The target was an SRPBCC family protein from Alphaproteobacteria.

Target sequence: MIDAVGHVEAAVSADMAWTLLGGFDNLPLWLPKIRKSILEDGGRLRRLALADGVTIIERLLSFDEQKRFYTYAYVSGPDPVEDYVGKVAVETSGPDSCIITWGSFFLPVGLSDLEATERYQGAYTSALRYVKTLLETNARKVPSQDFS

Starting nanobody binder, numbered sequentially along the chain: QVQLVESGGGSVQAGGSLRLSCAASGSTLEIVRMGWFRQAPGKEREGVAALAVASGSTYYADSVKGRFTVSLDNAKNTVYLQMNSLKPEDTALYYCAAKALLFRPDRPSGSYDYWGQGTQVTVSA

Predicted complex (target, then binder):
């Protein structure tokens, strides 16, 4: 079993980042390959439709609004993983800065430990770089420029 | 912070049974796997059994398969190790361990994050 993790520091508050990342149904807002997310089973499952027609099902395991994290399990889809558990988290690093983490722990199937680590760490890191740009660009769209 | 407290160790004759308990407390929402390890004098610590919290899947070392059973009581945050048909070679200090999603960069990938103090099991011939 291996860990794979990505992080990024963003120049926005933890609350602002958590508003985007903290909803279990929010993946389409920040992960472009996810076209649609539908909550099922009273909100405990998310059914994800990818742009290529692939379907992924994931289960919410824990959610902590105060500590700004949730954990989830991979239930069904094409990923080469067993016993996959993942985490999305936001930690403050200052009043206008935060550290965003996306990572997982799983048994690779048909991949070496190194191949799986590189694939998933790379995917999380790439996604979080986009999230950083999205958050920091949207923060700059506040109407303060109306005075310039 | 997670605290793990083992209990149920002791002395038993070969062929006997013992049940170990491990109570977890603190920030337990992030725990995804619980494991039992043992260390005999002069030997390296070895994995004995593990349980994946989300799926309930269980894993056993070949030396204990069919004799030991790991289980979880989620309501009490307690994992158990039922040890049957005990042998003198099962004599060891038994540790409970927990994996959380901490992703510490100074630790090996997939390593357990929290460890108990251990409970002694002694099996006499």

Binding was never measured, and all structures and outcomes below came from computational prediction.

The first step scored Y59->N together with F103->T, and the predicted verdict was a large loss. Binder Y59, in CDR2, had hydrogen-bonded to target D83, while binder F103, in CDR3, had lain against target D3, V5, K87, G103 and S104. The variant could not be placed reliably on the target. Losing aromatic bulk was a plausible cause, but neither replacement was isolated. The starting design remained the baseline.

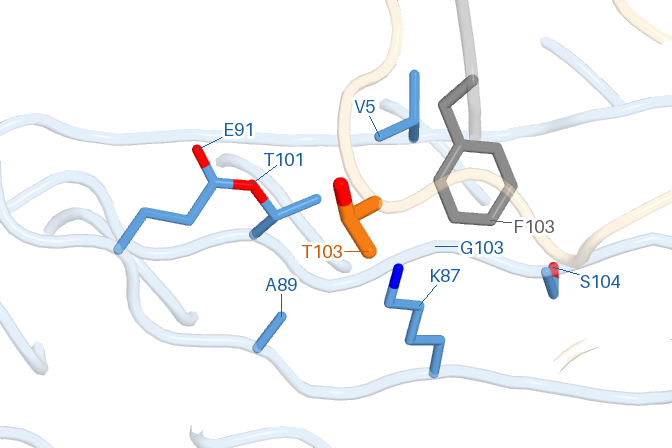
F103->T, with the variant laid onto the earlier pose, showing the old side chain in gray, the new in orange, and target residues including V5, K87, G103 and S104 in blue. In every panel, a dashed line is a polar contact in that particular model; a bond that most other predictions lack is treated as absent in the text.

Should the binder carry G110->S, the second step predicted, its affinity would fall sharply. The backbone of this CDR3 glycine had hydrogen-bonded to target D3, which serine only grazed. New contacts from CDR2 to target D83 did not compensate. The bond may have required glycine's small size or backbone freedom.

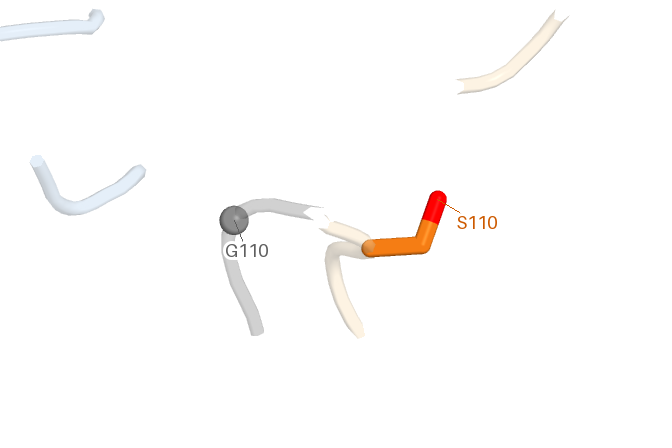
G110->S, with the old binder laid onto the new pose and no target residue near enough to draw.

For A52->V with L101->F, the model expected binding to fall steeply. Binder A52, in CDR2, had scarcely reached target D83. Binder L101, in CDR3, had rested on target T71, V85, G86 and K87, with a backbone hydrogen bond to K87. No dependable binding arrangement emerged for the variant. Either larger side chain could have crowded the interface.

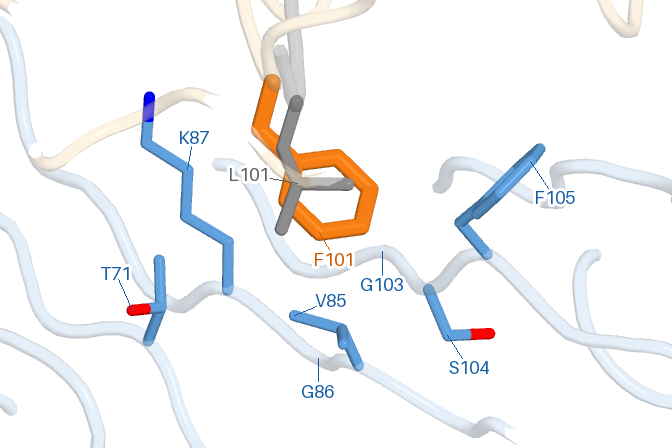
L101->F beside target T71, V85, G86, K87 and F105.

The next step scored L29->R, in CDR1, and the predicted verdict was a gain. Leucine had contacted target S62 and made a backbone hydrogen bond to it, whereas arginine only brushed S62 and F63. Binder Y59 settled against target D83 and binder L101 reached target F105, but other contacts disappeared, including the salt bridge from binder E30 to target K87. This exchange did not clearly explain the improvement. The variant became the baseline.

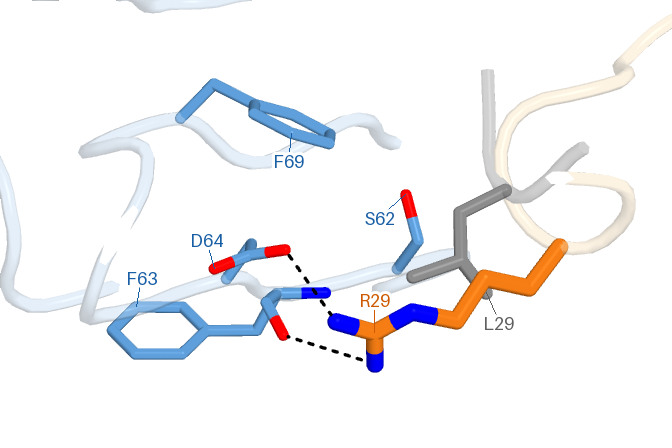
L29->R beside target S62, F63, D64 and F69.

With S111->A in CDR3, predicted affinity fell. Serine had been at the fringe of target D3, alanine made no lasting contact, and binder R33 lost touch with target M1. The hydroxyl may have helped shape the loop, although the contacts offered little evidence.

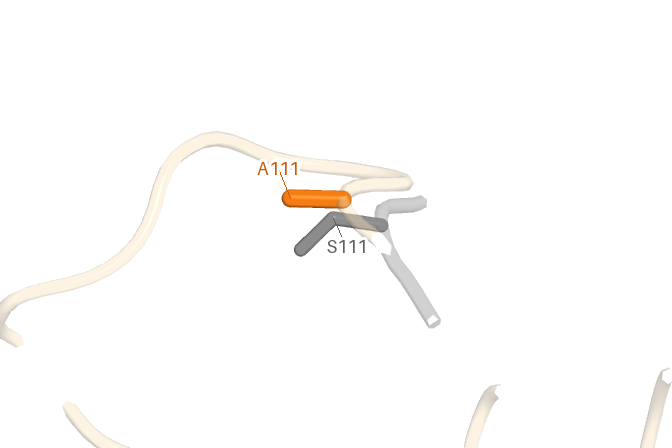
S111->A, with no target residue near enough to draw.

For A52->M, the model expected binding to rise. Where alanine had hardly reached target D83, methionine lay against target M1, D83, V85 and F105. Binder S57 also gained a hydrogen bond to D83, though some packing by binder R33, Y59 and L101 was lost. The long, flexible side chain probably filled a largely hydrophobic space that alanine had left open. M52 joined R29 in the baseline.

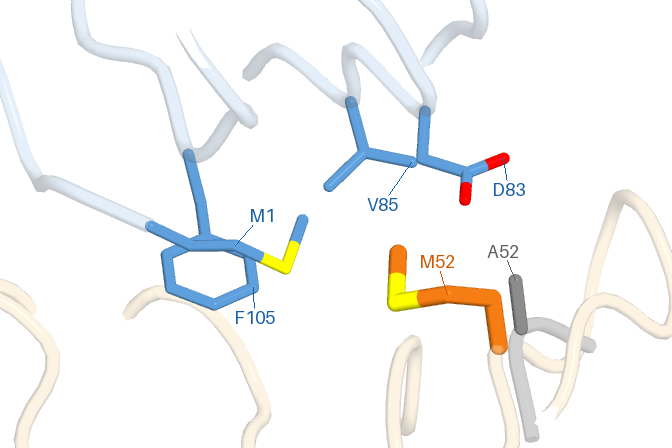
A52->M beside target M1, D83, V85 and F105.

I31->T was scored next, and the predicted verdict was neutral. Neither side chain at this CDR1 position engaged the target consistently, which probably explained its tolerance of a more polar residue. The baseline was unchanged.

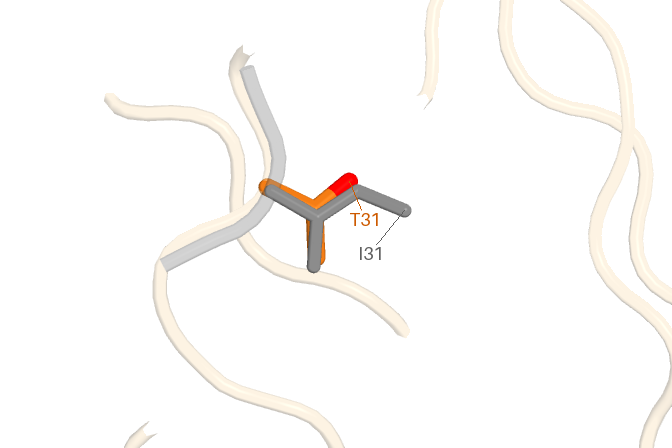
I31->T, with no target residue near enough to draw.

Should the binder carry S57->R in CDR2, the model indicated, its affinity would hold about steady. Serine's hydrogen bond to target D83 gave way to a salt bridge and packing against the same residue. The charge pairing may have been offset by the cost of desolvating and ordering arginine. The baseline kept serine.

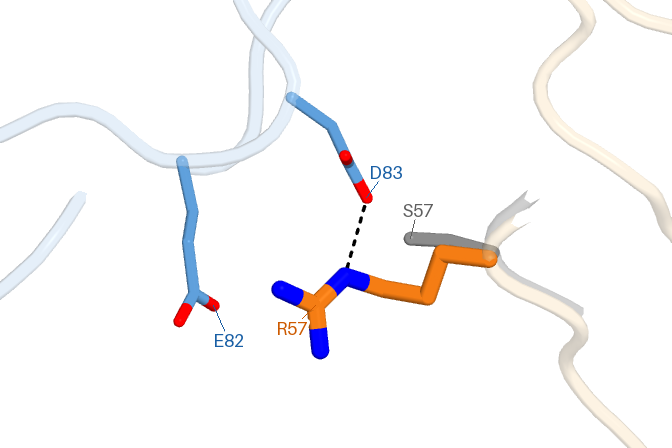
S57->R beside target E82 and D83.

For P105->S, the model expected binding to hold. Neither residue at this position in the binder's CDR3 had a persistent target contact, and the loop apparently did not depend on proline's rigidity. The replacement was not carried forward.

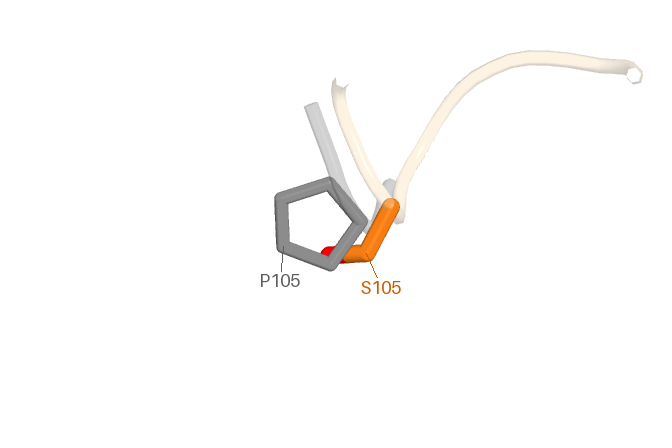
P105->S, with no target residue near enough to draw.

S57->G and S109->R were scored together, and the predicted verdict was a large loss. Glycine gave up the hydrogen bond from binder position 57 to target D83. In CDR3, arginine kept serine's bond to the backbone of target D3 and added another to target Q121. Either the missing D83 bond or the bulk of arginine could have been responsible.

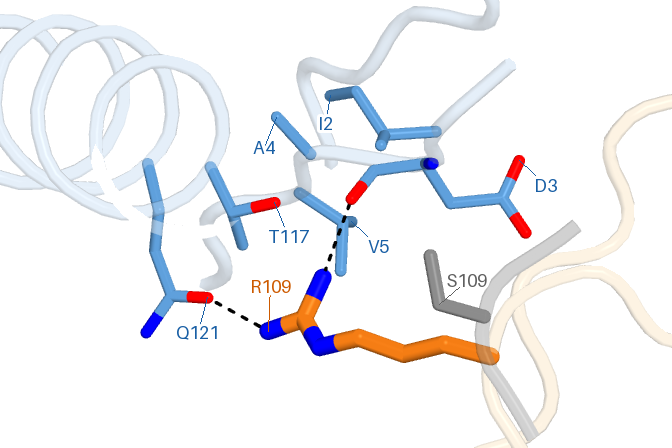
S109->R beside target I2, D3, A4, V5, T117 and Q121.

With R33->V in CDR1, affinity was predicted to fall. Valine touched target F105 as arginine had, and binder A100 even gained a backbone hydrogen bond to target K87. The contacts therefore did not account for the decline, although a long, cationic side chain may have suited the aromatic ring better than a short, branched one.

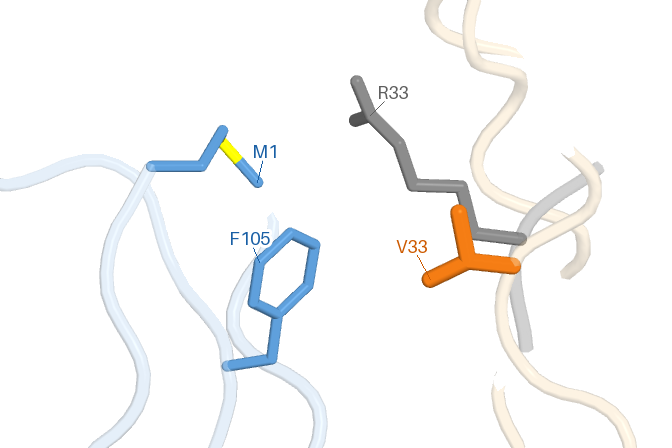
R33->V beside target M1 and F105.

For M52->S, the model expected binding to fall. Serine retained none of methionine's packing against target M1, D83, V85 and F105, and binder S55 and S57 both lost their hydrogen bonds to D83. This suggested that methionine both filled the space and held CDR2 where its polar groups could reach the aspartate.

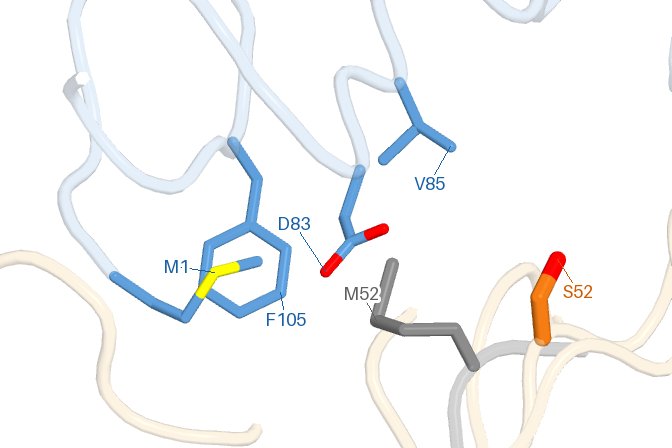
M52->S beside target M1, D83, V85 and F105.

The following step scored V32->L with S57->H, and the predicted verdict was a large loss. In CDR1, leucine kept valine's contact with target V85 and added target F105, while histidine preserved the hydrogen bond to target D83. However, binder M52 lost target V85, and binder F103 lost target D3 and S104. The added bulk may have displaced these neighbors, but neither replacement was tested alone.

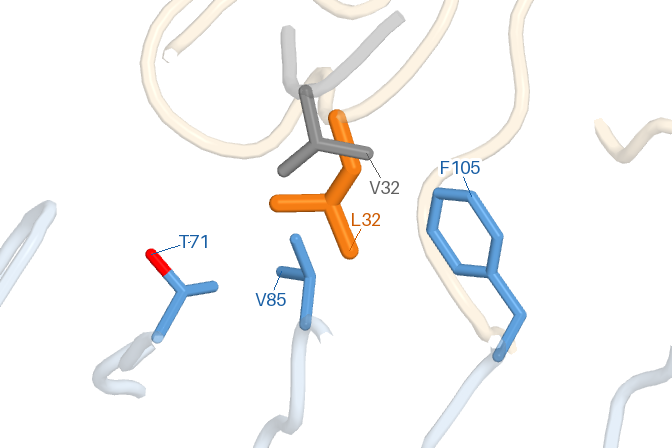
V32->L beside target T71, V85 and F105.

Should the binder carry both R33->M and L101->A, its predicted affinity would drop sharply. Methionine maintained the contact with target F105. Alanine kept the backbone hydrogen bond to target K87 but lost leucine's packing along target V85, G86 and K87. That uncovered stretch of strand was a plausible cause, though the loss of binder R33 may also have contributed.

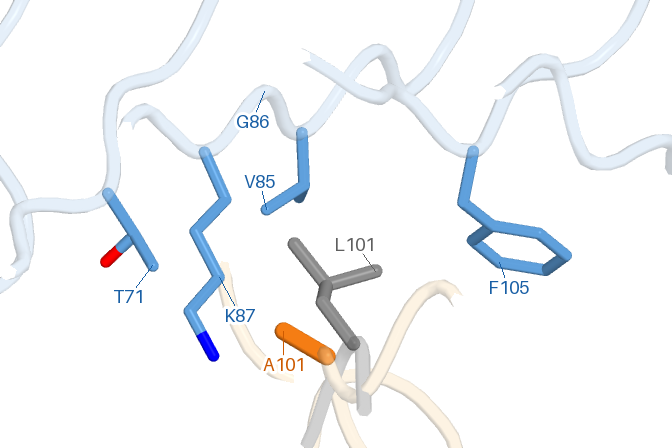
L101->A beside target T71, V85, G86, K87 and F105.

For A54->G in CDR2, the model expected binding to fall. Alanine's methyl group had rested on target L61, whereas glycine only skimmed target R59 and L61. New hydrogen bonds from binder R29 to target S62 and F63 did not make up the difference. The small hydrophobic contact, or alanine's stiffer backbone, appeared to matter.

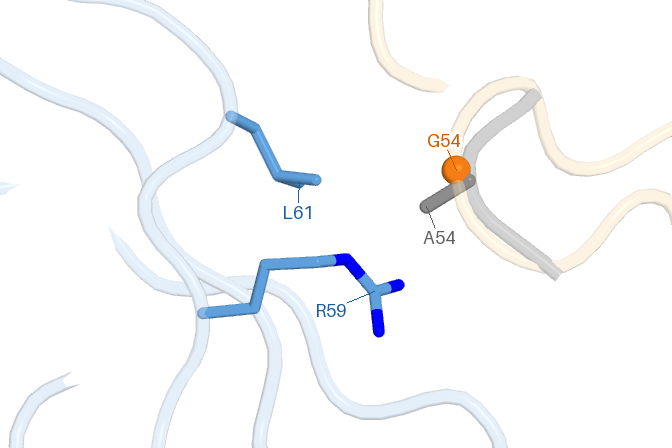
A54->G beside target R59 and L61.

L101->I was then scored, and the predicted verdict was a loss. Isoleucine reproduced leucine's contacts with target V85, G86 and K87, including the backbone bond. Elsewhere, salt bridges formed, but binder M52 lost target V85 and binder S27 lost its hydrogen bond to target K67. Branching nearer the backbone may have shifted the fit, suggesting that shape mattered as well as hydrophobicity.

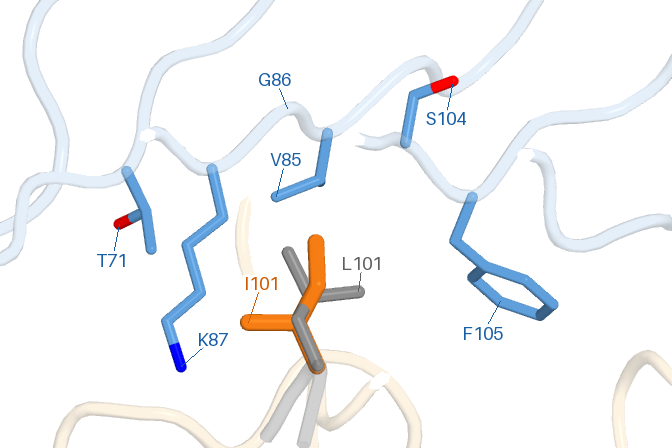
L101->I beside target T71, V85, G86, K87, S104 and F105.

With G110->Y, predicted affinity fell steeply. Tyrosine leaned against target D3, but glycine's backbone hydrogen bond to that residue disappeared, as did the bond from binder S109 to the D3 backbone. Since both serine and tyrosine had broken the glycine's bond, this close approach probably left no room for a side chain.

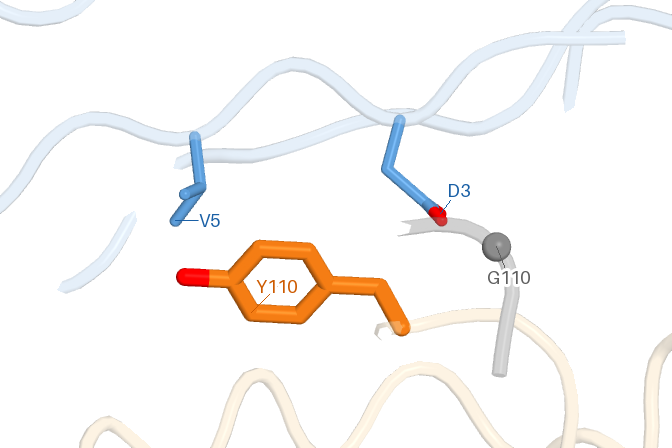
G110->Y near target D3 and V5, with the old binder laid onto the new pose.

For R29->L with S55->Q, the model expected binding to rise. The restored leucine, like arginine, made only glancing contact with target S62. In CDR2, serine had hydrogen-bonded to target D83, whereas the longer glutamine lay along D83 and bonded to the backbone of target Y84. Binder F103 regained target K87, and binder S27 lost its bond to target K67. Glutamine's reach offered a plausible explanation, although the step did not separate the two replacements. Both were kept.

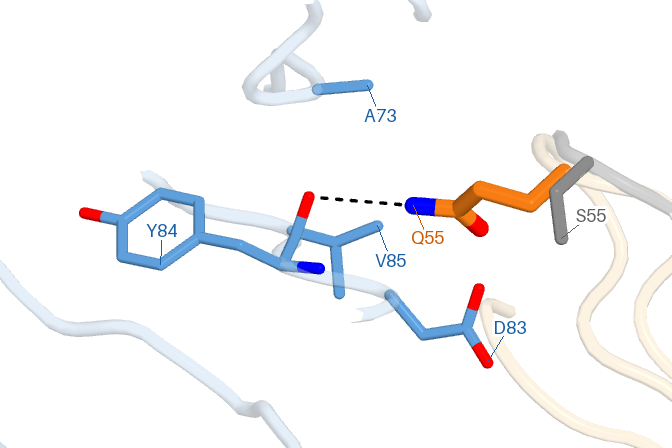
S55->Q beside target A73, D83, Y84 and V85.

This variant was the best overall. It differed from the start only by A52->M and S55->Q, had a confidently modelled interface, and was predicted to bind far better.

Final sequence: QVQLVESGGGSVQAGGSLRLSCAASGSTLEIVRMGWFRQAPGKEREGVAALMVAQGSTYYADSVKGRFTVSLDNAKNTVYLQMNSLKPEDTALYYCAAKALLFRPDRPSGSYDYWGQGTQVTVSA

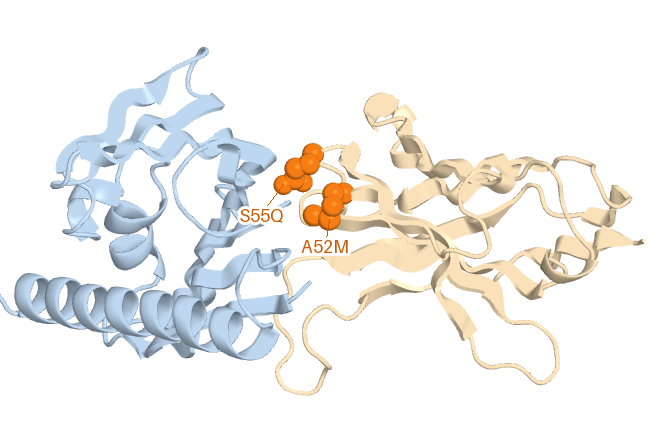
The final complex, with the target in pale blue, the binder in pale orange, and side chains that differ from the start as orange spheres.

Overall, the predictions favored hydrophobic cover of the target's strands, flanked by polar contacts to its D3 and D83. On the binder, this meant a long, flexible methionine at 52 against target M1, V85 and F105, leucine at 101 along target V85 to K87, and alanine at 54 against target L61. Binder R33 was preferred to valine beside target F105. Binder V32 and F103 also supplied packing, though they were only replaced in paired steps.

Around target D83, the favored design placed hydrogen-bonding side chains at binder positions 55, 57 and 59, with glutamine reaching the backbone of target Y84 and arginine tolerated at 57. Target D3 was held by a salt bridge from binder K99 and hydrogen bonds from binder S109 and G110, with glycine strongly preferred at 110. Binder positions 31 and 105 tolerated the polar replacements tried. The predictions argued against a side chain at 110, shortening 33, 52 or 54, isoleucine at 101, and removing the hydroxyl at 111. Extra salt bridges were not, by themselves, a sign of better predicted binding.